A nanobody against a fatty acid desaturase

The surface this nanobody covers on its target, a fatty acid desaturase, is a patch of beta strands with neighbouring loops and helix edges, mixing charged and nonpolar side chains.

The target sequence is: MDFIDVNAIRNWHAHVYFDAASRDAAWTFRQTIEARFGAIIELGRFHERPVGPHPAWSYQIAFGAAQFDEIVPWLVLNHGALDIFLHPNTGDDLRDHRDSAVWIGKSYALNLDALAR

The starting nanobody is: QVQLVESGGGLVQPGGSLRLSCAASGFNFGLSKMYWVRQPPGKGLEWVSGIDVDDDDTIYADSVEGRFTIIRDNDKKMVYLQMTSLKTEDTAVYYCAKGEMYGGQLWIDYEGQGTQVTVSS

Co-folded model of the target and the binder:
């Protein structure tokens, strides 16, 4: 069995999922993340619609491997009712989203067909 | 505040070359995928090229592959598009963009004001 070296990970994405009912909570959480981690992360656009493989509204948090041990435990402890999809980026989008998915809170069925192109 | 400022466009003859530049500020450039998109006259936006956070992880639209090269410089927070063997069909406003590509569809978070490239005799 061939194992993939962790050096294959280029960076990490965490996607905070929400909907119309949780929109304000998701926005407040985003502002908190920006205030605490803004210098070491990149926040994506606040999407009030599903984009790509994501079945809910979402925004993205990008960070490097060196920031994983600071950011991910904080998300685990503080996500509240918001669900978070965490995945590495290795250059293989399908494997990264399908096989390497980590869920903080409830898991979702991703729209993997959006990645088949 | 996110800013993307394109430059380097101009008028060039078919077969010519240009190098476009994009100066980025106001975000963590080294954690962002960067793209060039273009808008030909009377048409919608189409993506041209993209580069992941690693400078060797690049994609190109079929129409430009082998002729265009995307380059990033994380120290200077710059993205470049080296264009060669230009064709009249390459005439467009070219935009630098920050976003994500899913299944061949680009979801743009931010784009600049664009730089005009005109290829004509």
């Amino acid at each position: 069995m061939d194992f993939i070296d962790v050096n294959a990970i280029r960076n990490w994405h965490a996607h905070v999922y929400f909907d119309a009912a949780s929109r304000d909570a998701a926005w407040t959480f985003r502002q908190t993340i920006e205030a605490r981690f803004g210098a070491i992360i990149e926040l994506g656009r606040f999407h009030e619609r599903p984009v790509g493989p994501h079945p809910a509204w979402s925004y993205q948090i990008a960070f490097g491997a060196a920031q994983f041990d600071e950011i991910v435990p904080w998300l685990v402890l503080n996500h509240g009712a918001l669900d978070i999809f965490l995945h590495p980026n290795t250059g293989d989008d399908l494997r990264d989203h399908r096989d390497s998915a980590v869920w903080i809170g409830k898991s979702y069925a991703l729209n993997l067909d959006a990645l088949a192109r | 505040q996110v800013q993307l400022v394109e430059s380097g466009g101009g008028l060039v003859q078919p077969g010519g070359s240009l190098r476009l530049s994009c100066a980025a500020s106001g975000f963590n450039f080294g954690l962002s995928k960067m793209y060039w998109v273009r808008q030909p006259p009377g048409k919608g936006l189409e993506w041209v090229s993209g580069i992941d956070v690693d400078d060797d992880d690049t994609i190109y639209a079929d129409s430009v592959e082998g002729r265009f090269t995307i380059i990033r410089d994380n120290d200077k927070k710059m993205v470049y598009l080296q264009m060669t063997s230009l064709k009249t069909e390459d005439t467009a406003v070219y935009y630098c963009a920050k976003g994500e590509m899913y299944g061949g569809q680009l979801w743009i978070d931010y784009e600049g004001q664009g730089t005009q490239v005109t290829v004509s005799s």

Numbering runs sequentially along each chain, without an antibody scheme. All structures and outcomes here come from comparing computed models, not from measurement. Each candidate is judged against the parent sequence, the best design up to that point.

We begin with S32R, at a binder serine that only grazes target E42. If we introduce this swap, what we see is about the same predicted binding, so the serine stays. The arginine makes a salt bridge with target E42 and hydrogen bonds to Q60 and the backbone of E42 and L43. Nearby, binder N28 loses some contacts, which may offset the gain.

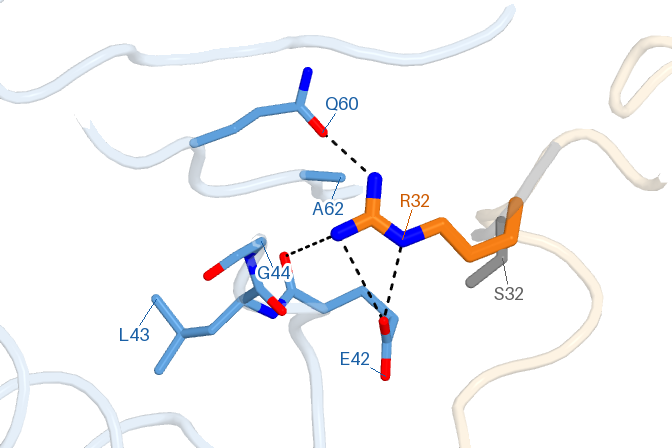
S32R beside target E42, L43 and Q60, with the old side chain gray, the new one orange and target residues blue. Throughout, dashed lines are the polar contacts of just the one model drawn; the discussion ignores those that don't recur across predictions.

In D54G/G103R, the original aspartate forms a salt bridge with target R10, and the glycine bonds backbone to backbone with target A114. This variant is one to drop, as it is predicted to bind worse. Both interactions disappear, although the new arginine lies against target A114 and bonds to the backbone of D113. Either loss could be responsible.

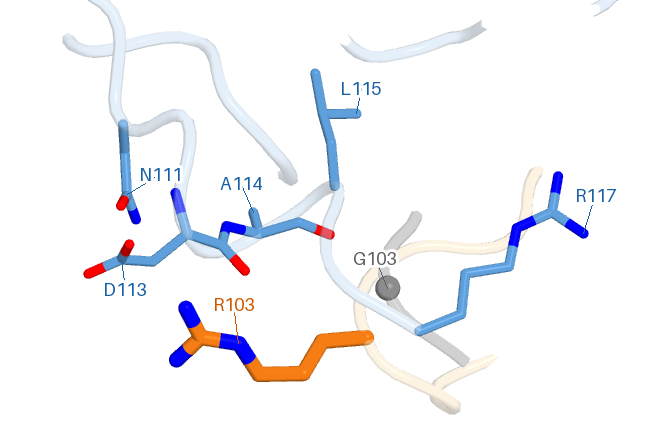
G103R with target D113, A114 and L115.

V53I/W107Y changes a valine that hardly reaches target R10 and N11, and a tryptophan resting on target R49 and V51. Our model suggests that the pair enhances recognition, and both swaps enter the parent sequence. The longer isoleucine settles against target R10 and N11, while the tyrosine meets V51 and G52 and hydrogen-bonds to the G52 backbone. Both plausibly improve the fit, but this candidate cannot separate them.

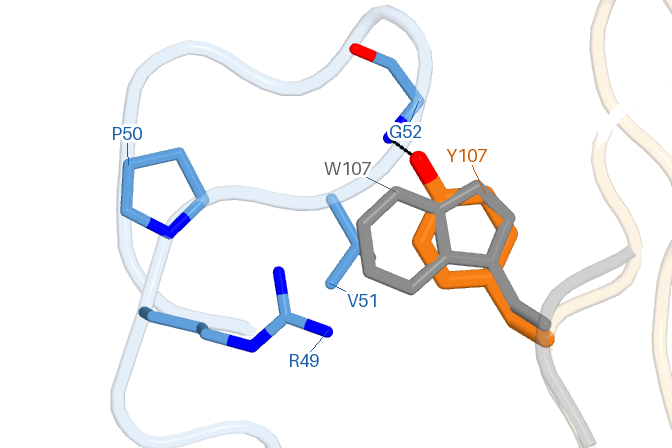
W107Y with target R49, V51 and G52.

Next is N28L/E100K. Binder N28 hydrogen-bonds to the backbone of target G38 and I41, and binder E100 to target Q60. With these swaps, we see far looser predicted binding, and neither is kept. The model cannot place the nanobody reliably, so there are no new contacts to read. Leucine lacks the bonding amide and lysine reverses a charge, and either could unsettle the interface.

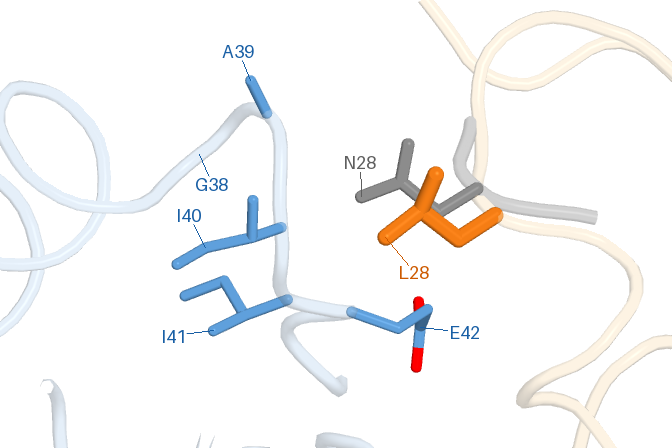
N28L with target G38, I40, I41 and E42.

D109T replaces an aspartate that lies against target R45 and shares backbone-mediated hydrogen bonds with it. This candidate is set aside, with weaker predicted binding. Threonine scarcely reaches that arginine, and binder E100 trades target Q60 for R45 and H47. The branched, neutral side chain probably cannot hold this loop as aspartate does.

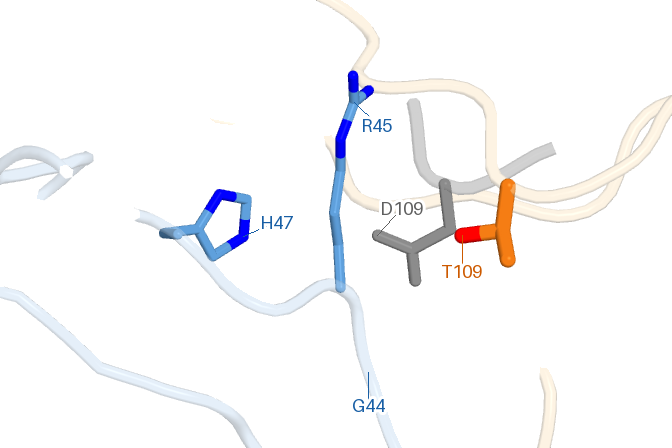
D109T with target G44, R45 and H47.

L31S changes a leucine nestled against target I41, E42 and F63. Our model suggests that it severely hinders recognition, so the leucine stays. No dependable binding arrangement emerges. Serine is likely too small and polar to cover this largely nonpolar patch.

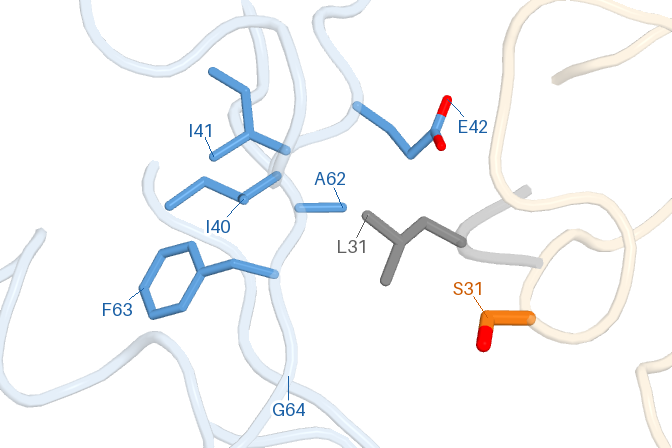
L31S with target I41, E42 and F63.

M101L concerns a methionine with no consistent target contact. If we make the swap, predicted binding holds steady and the parent sequence stands. Leucine finds no lasting partner either, which probably explains the indifference. The hydrogen bond from binder Y102 to target H54 drops out at no evident cost.

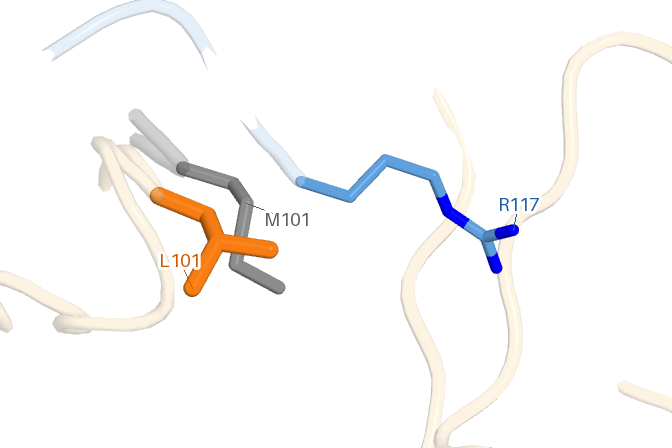
M101L with target R117.

Y107I replaces the tyrosine that sits on target V51 and G52 and bonds to the G52 backbone. The variant brings no real predicted gain or loss, and tyrosine is retained. Isoleucine keeps only the contact with target V51, suggesting that this nonpolar contact is enough and the hydrogen bond is dispensable.

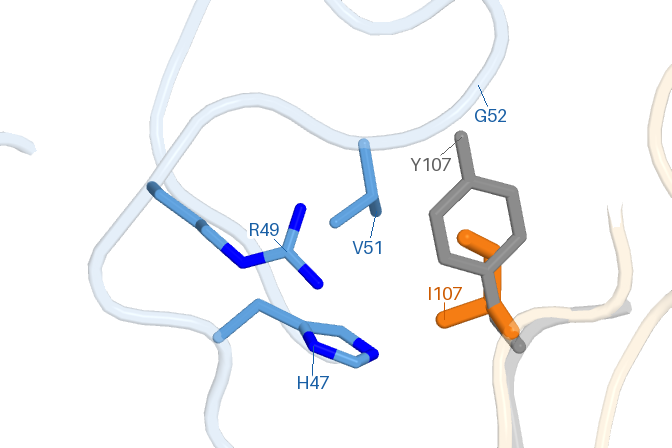
Y107I with target V51 and G52.

Y102F removes the hydroxyl from a tyrosine that touches target G52, P53 and L115 and hydrogen-bonds to H54. The model indicates poorer recognition, and the swap is left behind. Phenylalanine keeps target G52 and P53 but loses H54 and L115. Since the H54 bond vanishes harmlessly with M101L, the hydroxyl may matter for seating the ring as well as for bonding.

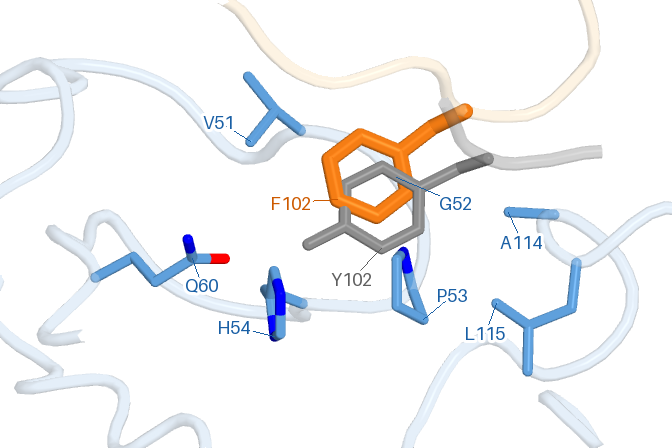
Y102F with target G52, P53, H54 and L115.

L31W puts a large aromatic in place of the leucine beside target I41, E42 and F63. On introducing it, we see looser predicted binding, so leucine remains. Tryptophan still touches target F63 but exchanges I41 and E42 for N11 and G64. It is probably too bulky to sit well here.

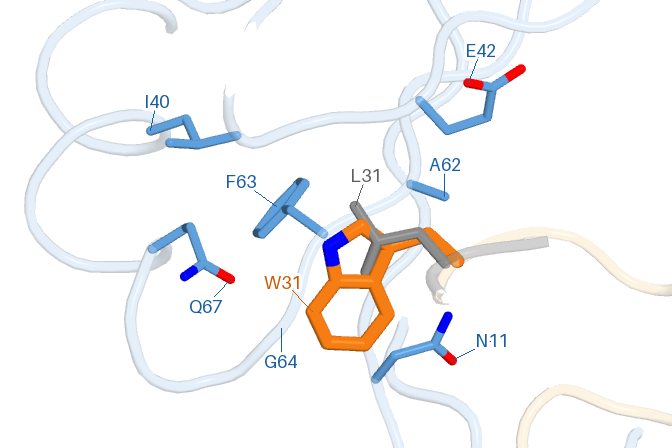
L31W with target N11, F63 and G64.

D54S/E100D alters the aspartate paired with target R10 and the glutamate bonded to target Q60. This one is dropped, being modelled as a weaker binder. Serine has no stable contact, and the shorter acid only brushes target H13 and Q60. Lost charge and lost reach are both plausible causes.

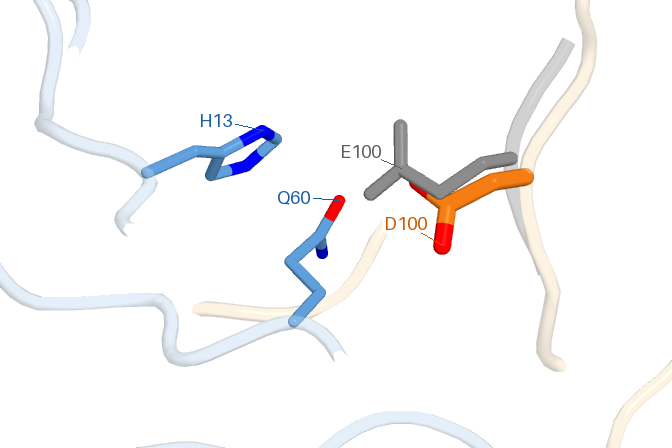
E100D with target H13 and Q60.

D52T changes an aspartate at the fringe of target R10. Our model suggests that recognition is essentially unaffected, and the aspartate stays. Threonine makes no regular contact, but binder D54 and D57 probably satisfy that arginine already.

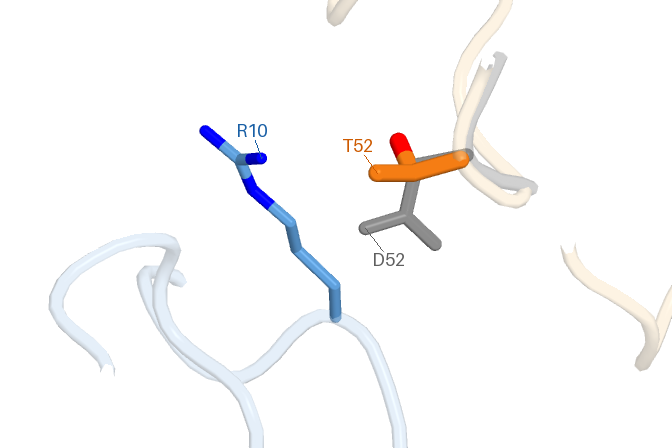
D52T with target R10.

S32N/D109N replaces the serine skimming target E42 and the aspartate holding target R45. If we introduce both, the prediction is much looser binding, and neither goes forward. Binder N32 leans on target E42, while binder N109 loses the hydrogen bonds to R45. Together with D109T, this hints that a negative charge matters beside that arginine, though S32N may share the blame.

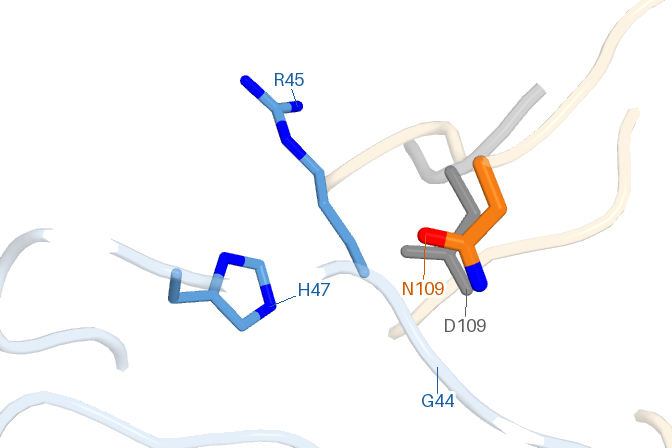
D109N with target G44, R45 and H47.

I108P changes an isoleucine whose backbone hydrogen-bonds to target R45. The variant is a keeper, predicted to bind better, and becomes the parent sequence. Proline itself makes only glancing contact with that arginine, while binder D109 gains contact with target G44. The contacts hardly explain the improvement; proline may stiffen the binder loop in a useful shape.

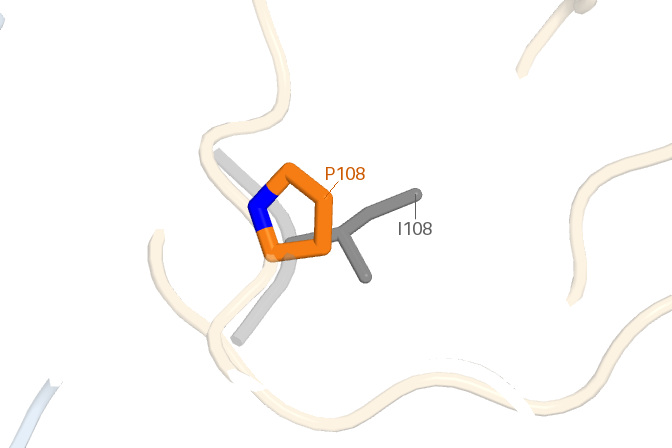
I108P, with no target residue close enough to be drawn.

L31V shortens the leucine lying against target I41, E42 and F63. The model points to enhanced recognition, and valine is carried forward. It sits against target A62 and F63, and its backbone bonds to N11, while binder N28 rearranges to bond with the backbone of target I40 and I41. Given the serine and tryptophan results, a compact nonpolar side chain seems to let this loop settle best.

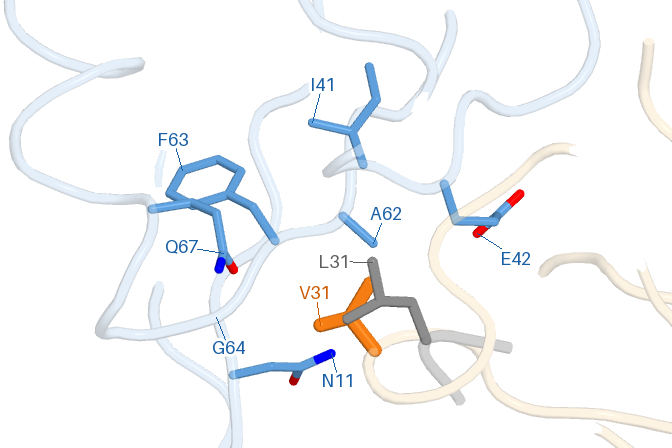
L31V with target N11, A62 and F63.

Y107W restores tryptophan where the tyrosine now rests on target V51 alone. When we introduce it, predicted binding is far looser, so tyrosine stays. Tryptophan touches target V51 and G52, so the local contacts do not explain the drop. Elsewhere, binder N28 loses its new hold on target I40. As isoleucine is tolerated in an earlier parent sequence, the larger ring may be shifting the whole nanobody.

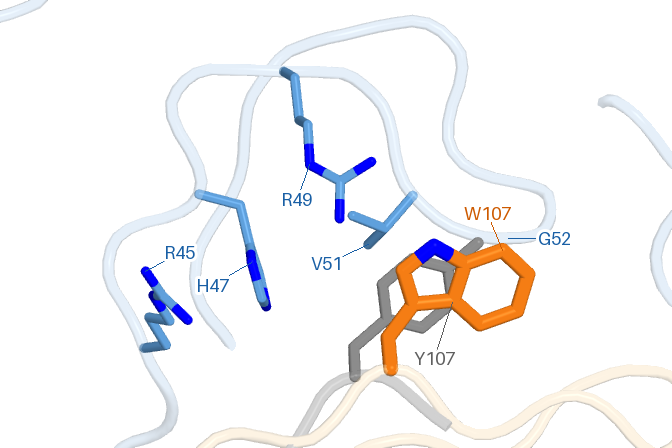
Y107W with target R49, V51 and G52.

The best design overall carries L31V/V53I/W107Y/I108P. It is predicted to bind far better than the start, with a confidently modelled interface.

Its sequence is: QVQLVESGGGLVQPGGSLRLSCAASGFNFGVSKMYWVRQPPGKGLEWVSGIDIDDDDTIYADSVEGRFTIIRDNDKKMVYLQMTSLKTEDTAVYYCAKGEMYGGQLYPDYEGQGTQVTVSS

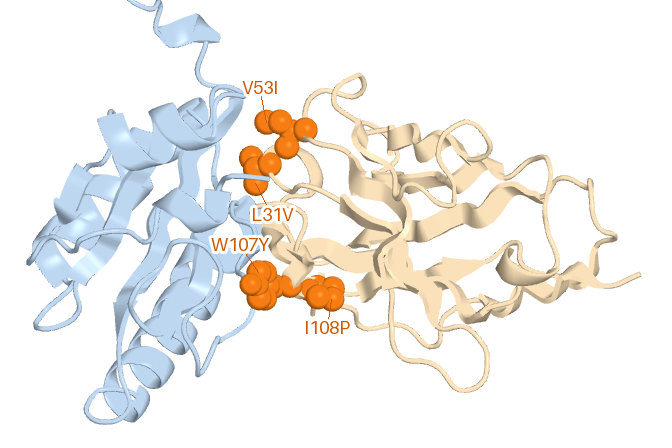
The final complex, with the target pale blue, the binder pale orange and side chains that differ from the start as orange spheres.

The predictions favor a binder that combines close fit with complementary charge. Binder position 31 does best with a compact nonpolar residue, valine, against target A62 and F63, while binder N28 offers an amide to the target backbone nearby. Target R10 is met by binder acids D52, D54 and D57, of which D52 appears replaceable, and by I53, whose benefit is seen only alongside W107Y. Binder F27 and K98 contact target E42 but are never varied.

In the binder's long loop, the predictions favor aspartate at 109 beside target R45, proline at 108, and tyrosine at 102 against the target loop from G52 to H54. Binder position 107 suits tyrosine, or possibly isoleucine, against target V51. Glutamate at binder 100 reaches target H47 and Q60, although its importance, like that of binder N28, D54 and G103, is inferred only from paired swaps. The binder choices to avoid are serine or tryptophan at 31, phenylalanine at 102, tryptophan at 107 and probably any loss of the acid at 109. Extra contacts alone, as with S32R, do not ensure tighter predicted binding.